# Shaping an antibody against a Helicobacter suis protein

The target is the hydrogenase expression/formation protein of Helicobacter suis. The site spans several strands, their adjoining loops and a helix, mixing nonpolar side chains with charged ones.

Target sequence: MCLAIPSKVIALKDNVAILETMGVQREASLDLMEEEVKVGDFVLLHIGFVVSKIDTADALESLKLYAQMIANMGDDA

Starting antibody Fv: VH: QVKLQQSGAEFVKAGASVKLSCKTSGYSFSLLVLHWVKQSPGQGLEWIGEIIIKFDEINYNQKFKGKATLTVDKSSSTAYMHLNSLTSEDSAVYYCTSMTLIPPSWGQGTTVTVSS VL: DIELTQSPLSLPVSLGDQASISCTSSQSLVDDNGMSQLHWYLQKPGQSPKLLIYTVSYRASGVPDRFSGSGSGTDFTLKISRVEAADLGIYFCSQSLQLPYTFGGGTKLEIK

Folding the sequences together gives this model.
Amino acid sequence: MCLAIPSKVIALKDNVAILETMGVQREASLDLMEEEVKVGDFVLLHIGFVVSKIDTADALESLKLYAQMIANMGDDA
Amino acid sequence: QVKLQQSGAEFVKAGASVKLSCKTSGYSFSLLVLHWVKQSPGQGLEWIGEIIIKFDEINYNQKFKGKATLTVDKSSSTAYMHLNSLTSEDSAVYYCTSMTLIPPSWGQGTTVTVSS
Amino acid sequence: DIELTQSPLSLPVSLGDQASISCTSSQSLVDDNGMSQLHWYLQKPGQSPKLLIYTVSYRASGVPDRFSGSGSGTDFTLKISRVEAADLGIYFCSQSLQLPYTFGGGTKLEIK
Repeated sequence: MCLAIPSKVIALKDNVAILETMGVQREASLDLMEEEVKVGDFVLLHIGFVVSKIDTADALESLKLYAQMIANMGDDA
Repeated sequence: QVKLQQSGAEFVKAGASVKLSCKTSGYSFSLLVLHWVKQSPGQGLEWIGEIIIKFDEINYNQKFKGKATLTVDKSSSTAYMHLNSLTSEDSAVYYCTSMTLIPPSWGQGTTVTVSS
Repeated sequence: DIELTQSPLSLPVSLGDQASISCTSSQSLVDDNGMSQLHWYLQKPGQSPKLLIYTVSYRASGVPDRFSGSGSGTDFTLKISRVEAADLGIYFCSQSLQLPYTFGGGTKLEIK
């Protein structure tokens, strides 16, 4: 089961966003969004598209959990 | 993940210009937003500006318009900052940084020393 | 521009002490999502600044939990519960709410 990982909007122009997820940058389309997206927002990504905007506090807490999970996986290795 | 390697120290006379470089490695250069920061003697930090490489968009701190020019060379994955008409007030350490990332990467800094 | 004022400018401590650093903004740092865009950096001698805490209270990866941040709006505090030698250096607050991004003047944490 894969937990949804929030992505931070670091830049956008027209309907293209540059996203950052735990140090990895990627490009995604905003074409599916009906809600306005701004730099600094946290979003969910699906197959090259932003599909939803999420609460910032929830995103930050989720990213803490993912970072903790990744650290634990390194210990198992 | 992004690694930023800056050019070496510069020792120049007042009135001259310098071009500082920031070579990136790691992830895709075109997806970066790179920032430049000046650290003056006494350790004050000032944001100079940013370049949003994918969009060719540059935002300058108004204080540095006319002093600094930000450019990139996408083929070498290198960002540049040109400082013109140098004075002793331009003597500082200059950093390139991916400051908006968590965690950000910071270059090691380039010291510019301007002599009269 | 948003001005950030840090206090104190110099903070002499003994190892094991608690340390507290203040940052006050000339205007609210609360963004459209209700989060204050206030961050803390540590710069050790001869090094680049390193992110400690982002968005008031979130510790960056590898930052020990003896570092904590609090505050909202215009008034923010960084606390170190038990100072270690590795914590010595200059602490900066910074804001990313609006351009130009700005920094506090710094607080030097040093041994008495």

Every structure here is a computed model, and every gain, loss or tie in binding is calculated rather than measured. Binder residues are marked VH or VL and numbered sequentially along each chain. Each design is made from, and compared with, the best so far, called the incumbent.

## Design 1

Q: Would phenylalanine in place of VH Ile52 hurt how this binder sticks to the target?

A: Yes, it's predicted to hurt badly. VH Ile52, in CDR-H2, rests against the target's strand residue Ala11, whereas the variant has no reliable bound arrangement. A rigid ring may be too large for this spot.

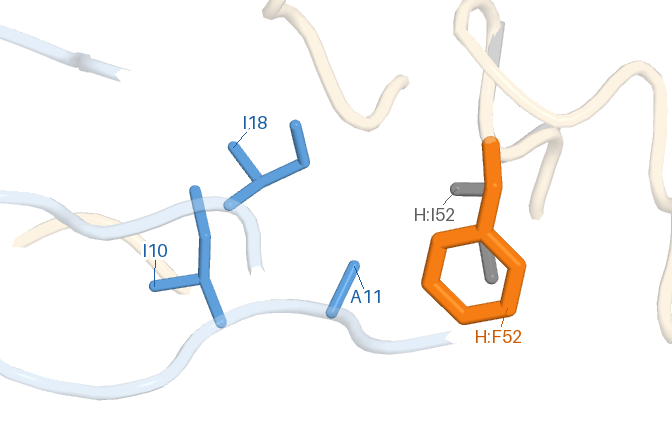
Phenylalanine (orange) in place of VH Ile52 (gray), with target Ile10, Ala11 and Ile18 (blue). Only one of the repeated predictions is pictured each time, with dashes for its possible hydrogen bonds; the discussion ignores those that don't recur across predictions.

## Design 2

Q: Would tryptophan in place of VH Ile52 make the binder better?

A: Probably not; it looks far worse in the model. Nothing dependable replaces the contact with target Ala11. Two aromatic failures suggest that this position needs a compact side chain.

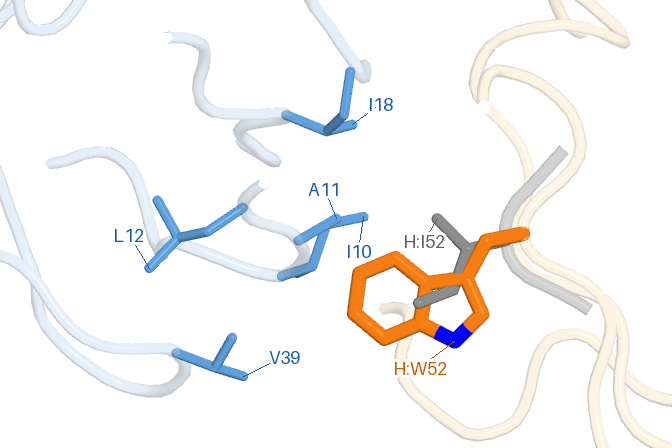
Tryptophan in place of VH Ile52, with target Ile10, Ala11, Leu12, Ile18 and Val39.

## Design 3

Q: Is binding impaired by serine in place of VH Tyr27, tryptophan in place of VH Lys54 and histidine in place of VL Asp32?

A: Yes, predicted binding is severely impaired. In the incumbent, VH Tyr27 lies against target Val24 and Gln25, while VH Lys54 and VL Asp32 form salt bridges with target Glu27 and Lys38, respectively. The variant cannot be placed with confidence. Losing both charge pairs could be responsible, but the substitutions are not separated here.

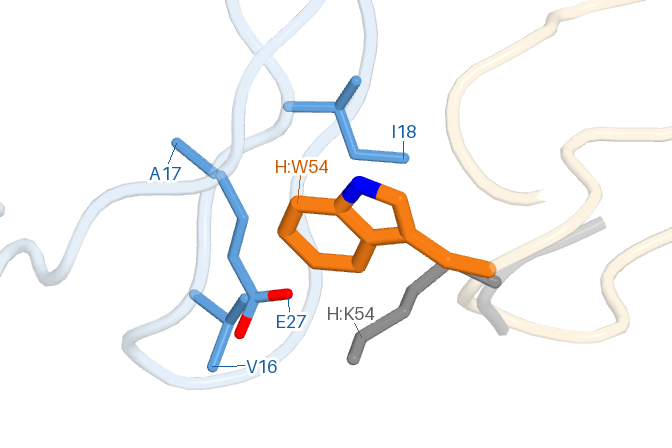
Tryptophan in place of VH Lys54, overlaid on the incumbent's pose, with target Val16, Ala17, Ile18 and Glu27.

## Design 4

Q: Might the variant with leucine in place of VH Phe55 be expected to bind more poorly?

A: Yes, much poorer binding is expected. This CDR-H2 ring covers target Ala11, Leu12, Lys13, Val16 and Ile18, a largely nonpolar patch on the strands. Leucine yields no trustworthy complex, suggesting that hydrophobicity is insufficient without the ring's broad face.

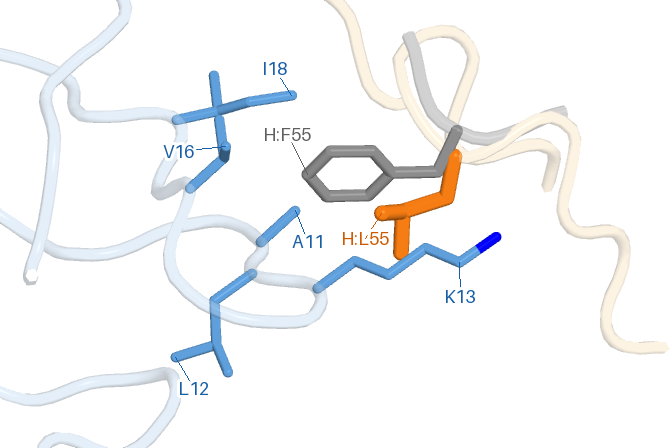
Leucine in place of VH Phe55, overlaid on the incumbent's pose, with target Ala11, Leu12, Lys13, Val16 and Ile18.

## Design 5

Q: Would tyrosine in place of VH Lys54 hurt the binder's grip?

A: No, the model shows no real effect. Tyrosine trades the salt bridge to target Glu27 for a hydrogen bond and adds packing against target Val16 and Ile18; VH Leu31 also reaches that isoleucine. The added surface plausibly offsets the lost charge pair. The incumbent keeps its lysine.

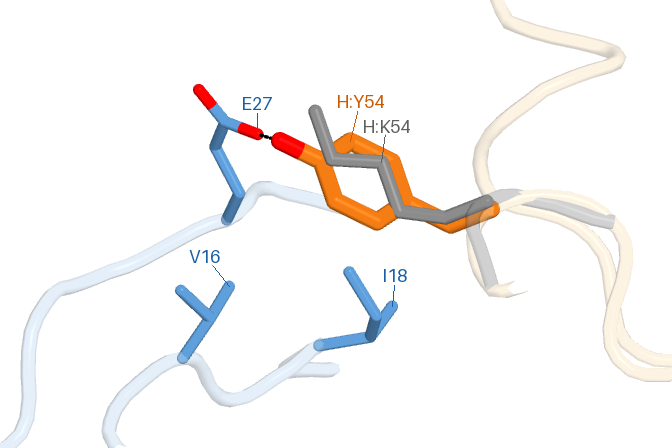
Tyrosine in place of VH Lys54, with target Val16, Ile18 and Glu27.

## Design 6

Q: Would glutamine in place of VH Phe55 make the binder better?

A: Probably not; the prediction is far worse, with no settled binding position. A flexible polar amide seems a poor replacement for the ring over target Val16 and Ile18, whose side chains offer no hydrogen bonds.

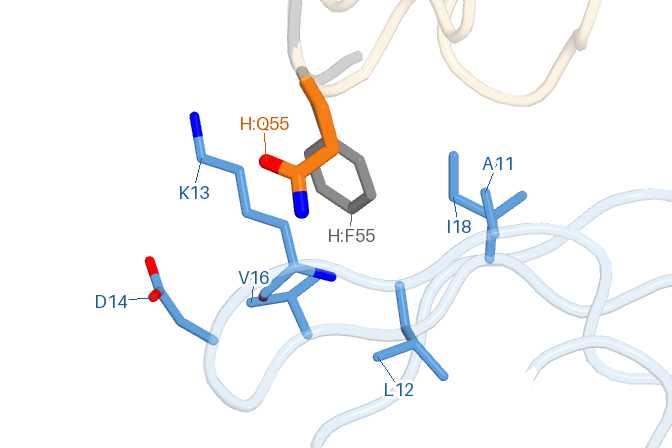
Glutamine in place of VH Phe55, overlaid on the incumbent's pose, with target Ala11, Leu12, Lys13, Asp14, Val16 and Ile18.

## Design 7

Q: Is binding impaired by isoleucine in place of VH Leu31?

A: No, it's predicted to be preserved. Either isomer at this CDR-H1 position meets target Gln25 and Arg26. Elsewhere, VH Thr100 loses its backbone hydrogen bond to target Lys8 but touches target Ile10, and VH Ile102 gains a backbone-to-backbone hydrogen bond with target Gly23. These shifts apparently balance, and leucine stays.

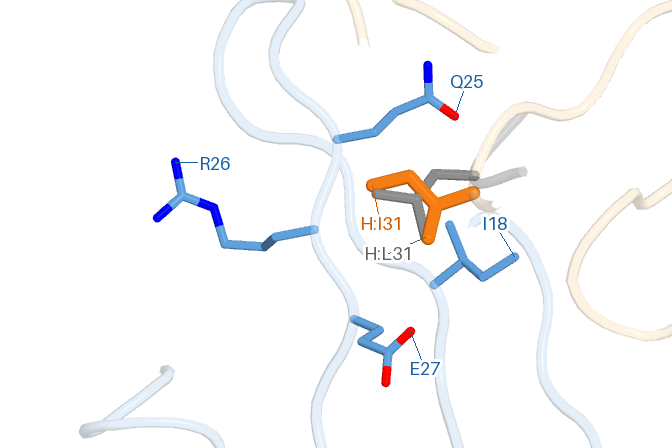
Isoleucine in place of VH Leu31, with target Ile18, Gln25, Arg26 and Glu27.

## Design 8

Q: Might isoleucine in place of both VH Leu31 and VH Phe55, with threonine in place of VH Ile102, weaken binding?

A: Yes, far weaker binding is expected, and the pose is uncertain. The first substitution is tolerated alone, and VH Ile102 only grazes target Lys8, Glu20 and Gly23. Designs 4 and 6 make the missing ring the likeliest cause, though this combination cannot prove it.

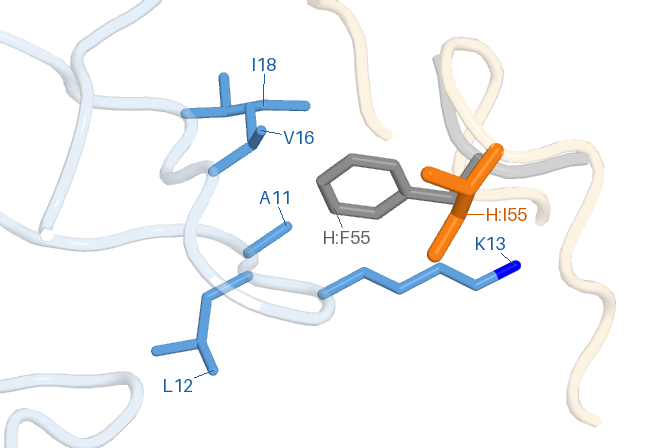
Isoleucine in place of VH Phe55, overlaid on the incumbent's pose, with target Ala11, Leu12, Lys13, Val16 and Ile18.

## Design 9

Q: Would serine in place of VH Tyr27 hurt how the binder sticks?

A: No, it's predicted to help, actually. Tyrosine's packing against target Val24 and Gln25 gives way to a hydrogen bond with that glutamine. A small hydroxyl side chain in CDR-H1 may suit this polar partner better than a bulky ring. This becomes the incumbent, and it shifts suspicion in design 3 toward the other two substitutions.

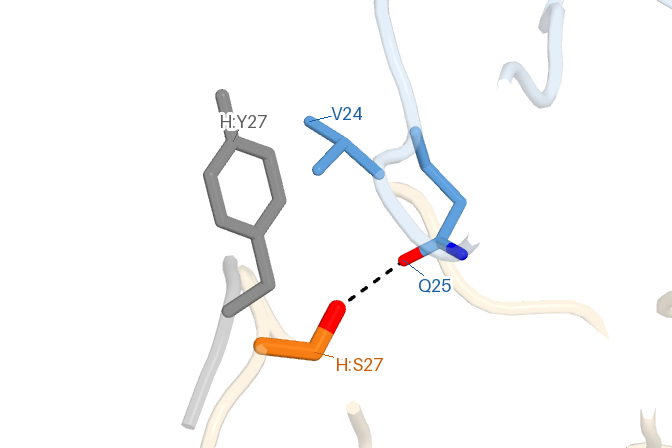
Serine in place of VH Tyr27, with target Val24 and Gln25.

## Design 10

Q: Would asparagine in place of VH Leu31 make the binder better?

A: Probably not; modelled binding is worse. Both residues lie against target Gln25 and Arg26, so the contacts alone don't explain it. Perhaps the amide gives up water without gaining a hydrogen bond in return.

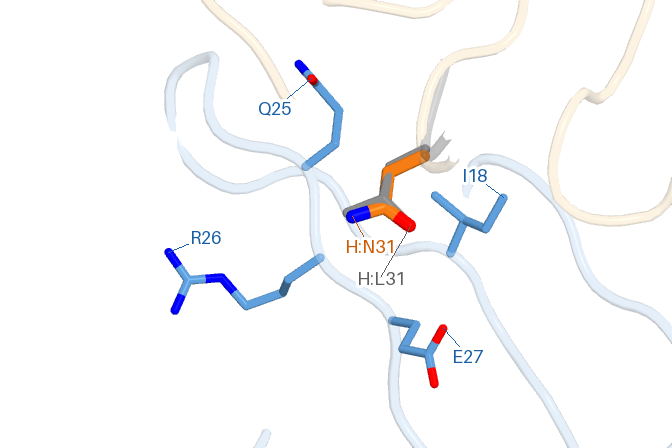
Asparagine in place of VH Leu31, with target Ile18, Gln25, Arg26 and Glu27.

## Design 11

Q: Is binding impaired by isoleucine in place of VL Tyr54?

A: Yes, the prediction is that it's impaired. Either framework residue only brushes Leu60 on the target's helix. VH Val33 gains contact with target Ile10, and VL Tyr58 with target Ala57, but VL Asn33 loses its hydrogen bond to target Thr56. The tyrosine may matter indirectly, by supporting nearby loops.

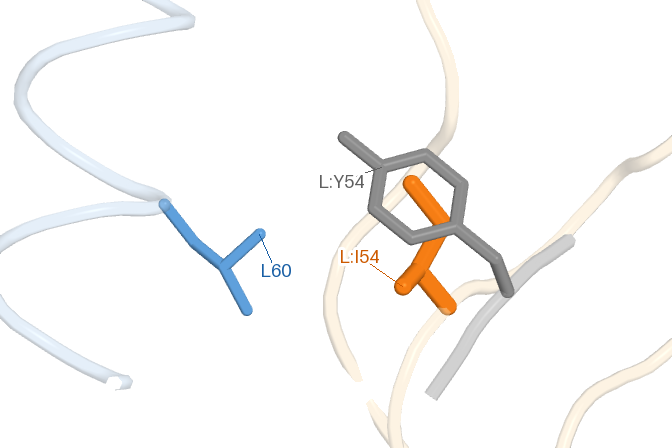
Isoleucine in place of VL Tyr54, with target Leu60.

## Design 12

Q: Might the variant with proline in place of VH Leu101 bind more poorly?

A: Yes, poorer binding is expected. This CDR-H3 leucine reaches target Ile10, Glu20 and Gln25; proline retains only the glutamate. Its shorter reach and constrained backbone probably cost more than is recovered by VH Val33 meeting target Ile10 and VL Tyr54 meeting target Leu60.

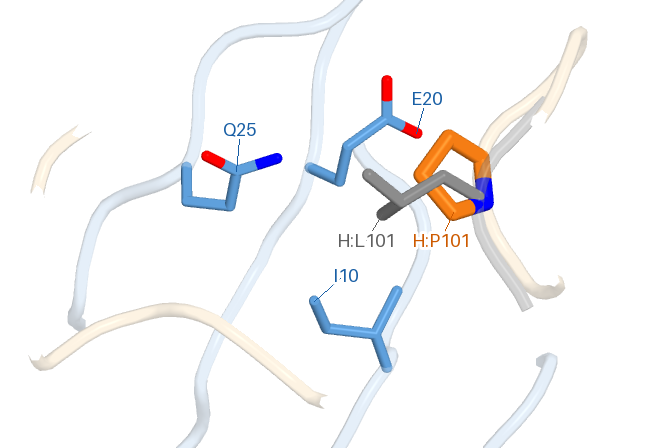
Proline in place of VH Leu101, with target Ile10, Glu20 and Gln25.

## Design 13

Q: Would tyrosine in place of both VH Leu32 and VL Asn33, with lysine in place of VL Met35, hurt binding?

A: Yes, it's predicted to hurt greatly, leaving no credible docked structure. VH Leu32 hardly reaches target Gln25, but in CDR-L1, VL Asn33 hydrogen-bonds to target Asp41 and Thr56, and VL Met35 leans on the same threonine. Added bulk and charge may disrupt that arrangement, although no single substitution can be blamed.

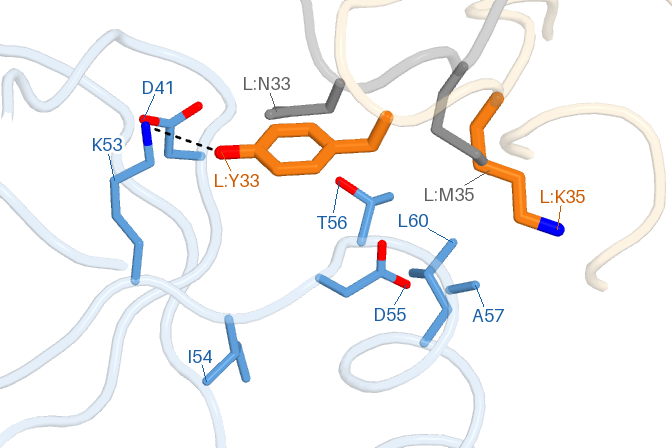
Tyrosine in place of VL Asn33 and lysine in place of VL Met35, with target residues including Asp41, Thr56 and Leu60.

## Design 14

Q: Would tyrosine in place of both VH Thr100 and VH Pro103, with glutamine in place of VL Met35, make the binder better?

A: Probably, yes; computed binding improves. VH Tyr100 keeps the backbone hydrogen bond to target Lys8. Where proline makes no lasting contact, VH Tyr103 lies against the target's loop residues Met22 and Gly23 and forms a backbone hydrogen bond to target Glu20. Neighbouring VH Ile102 gains a backbone hydrogen bond to that glutamate too, and settles against target Lys8 and Phe42. VL Gln35 retains target Thr56 and adds Leu60.

Proline lacks a backbone NH, so replacing it may let CDR-H3 engage the glutamate. Credit nevertheless belongs to the set, and all three substitutions enter the incumbent.

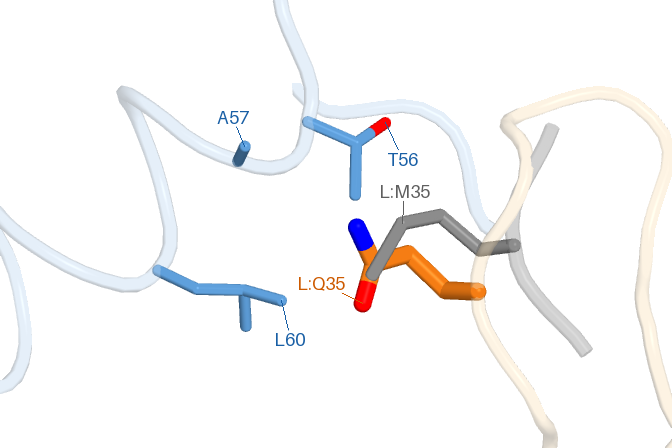
Glutamine in place of VL Met35, with target Thr56, Ala57 and Leu60.

## Design 15

Q: Is binding impaired by threonine in place of VL Gln35?

A: No, it's preserved in the model. The shorter side chain keeps target Thr56 but misses Leu60, and VL Asn33 loses its packing against target Thr56. Those lost contacts therefore seem dispensable. Glutamine stays.

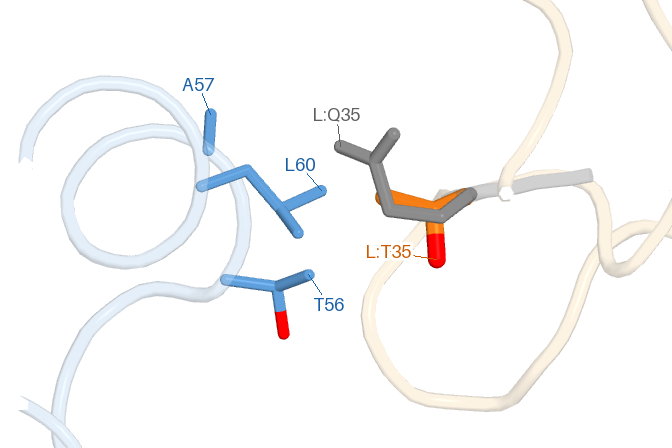
Threonine in place of VL Gln35, with target Thr56, Ala57 and Leu60.

## Design 16

Q: Might asparagine in place of VH Leu31, threonine in place of VH Ile102 and leucine in place of VH Tyr103 give poorer binding?

A: Yes, poorer binding is expected. VH Asn31 holds target Arg26 but loses Gln25. VH Thr102 gives up target Lys8 and Phe42, VH Leu103 keeps only target Met22, and both backbone hydrogen bonds to target Glu20 disappear. New contacts from VH Leu32 to target Gln25 and VH Lys54 to target Ile18 do not appear to compensate. The loosened CDR-H3 is a plausible cause, but the asparagine is also unfavorable alone.

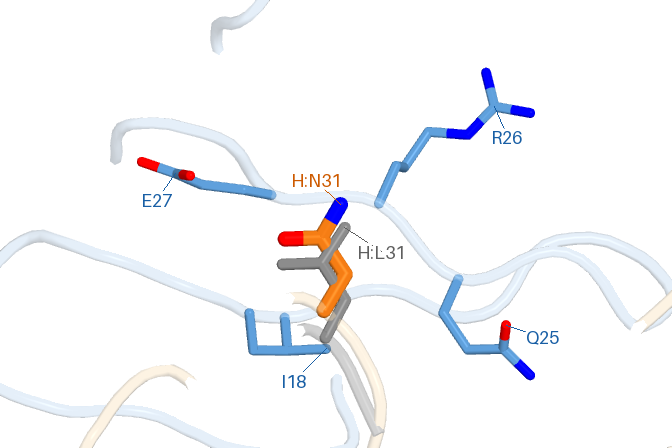
Asparagine in place of VH Leu31, with target Ile18, Gln25, Arg26 and Glu27.

## Design 17

Q: Would threonine in place of VL Ser96 hurt the binder's hold?

A: No, by prediction it should help. Neither residue at this CDR-L3 position consistently touches the target, yet VH Tyr100 now nestles against target Lys8, Ile10 and Val39. The extra methyl group may help position CDR-H3 from within the antibody. This design becomes the incumbent.

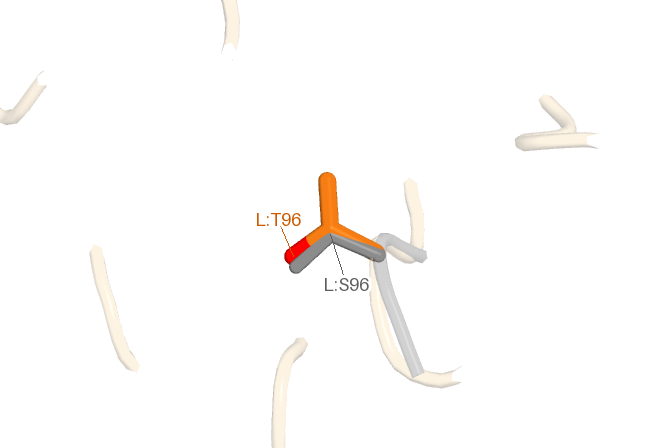
Threonine in place of VL Ser96, with no target residue close enough to draw.

## Design 18

Q: Would asparagine in place of VH Leu31, tyrosine in place of VH Lys54 and leucine in place of VH Ile102 make the binder better?

A: Probably not; predicted binding looks unchanged. VH Asn31 now hydrogen-bonds to target Glu27, while VH Tyr54 loses the salt bridge there and adds target Ile18. VH Leu102 reproduces isoleucine's contacts. Target Gln25 gains packing from VH Leu101 but loses its hydrogen bond with VH Ser27. The exchanges seem to cancel, and the incumbent stands.

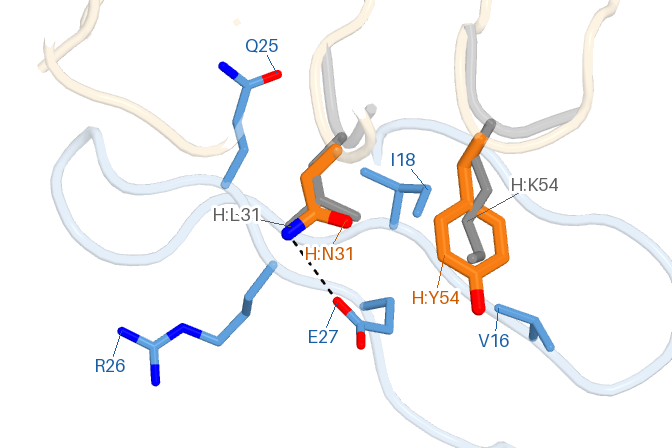
Asparagine in place of VH Leu31 and tyrosine in place of VH Lys54, with target Val16, Ile18, Gln25, Arg26 and Glu27.

## What this target wants

Design 17 is the best overall, with a confidently modelled interface and far better predicted binding than the start. It carries forward VH Ser27, Tyr100 and Tyr103, and VL Gln35 and Thr96.

Final design: VH: QVKLQQSGAEFVKAGASVKLSCKTSGSSFSLLVLHWVKQSPGQGLEWIGEIIIKFDEINYNQKFKGKATLTVDKSSSTAYMHLNSLTSEDSAVYYCTSMYLIYPSWGQGTTVTVSS VL: DIELTQSPLSLPVSLGDQASISCTSSQSLVDDNGQSQLHWYLQKPGQSPKLLIYTVSYRASGVPDRFSGSGSGTDFTLKISRVEAADLGIYFCSQTLQLPYTFGGGTKLEIK

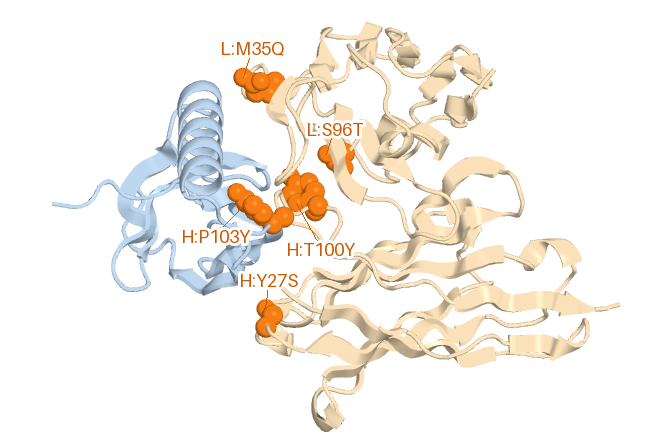
The final complex, with the target pale blue, the binder pale orange and side chains that differ from the start as orange spheres.

On the target's strands, the predictions favor aromatic VH Phe55 over the nonpolar patch, beside compact VH Ile52. They prefer small, polar VH Ser27 at target Gln25 and an aliphatic residue at VH 31, while either lysine or tyrosine serves at VH 54.

In CDR-H3, they favor tyrosines at VH 100 and 103 flanking aliphatic residues at VH 101 and 102, with backbone hydrogen bonds to target Lys8 and Glu20 and apparently indirect help from VL Thr96. The favored VL keeps Asp32 and Asn33 as polar partners for target Lys38, Asp41 and Thr56. VL Thr55 and Tyr58 lie along the helix, and VL 35 accepts glutamine or threonine.

The predictions discourage large rings at VH 52, losing the ring at VH 55 or VL 54, proline at VH 101, and asparagine as a lone substitution at VH 31. Removing both salt bridges or crowding CDR-L1 also looks risky, though that evidence comes only from combined substitutions.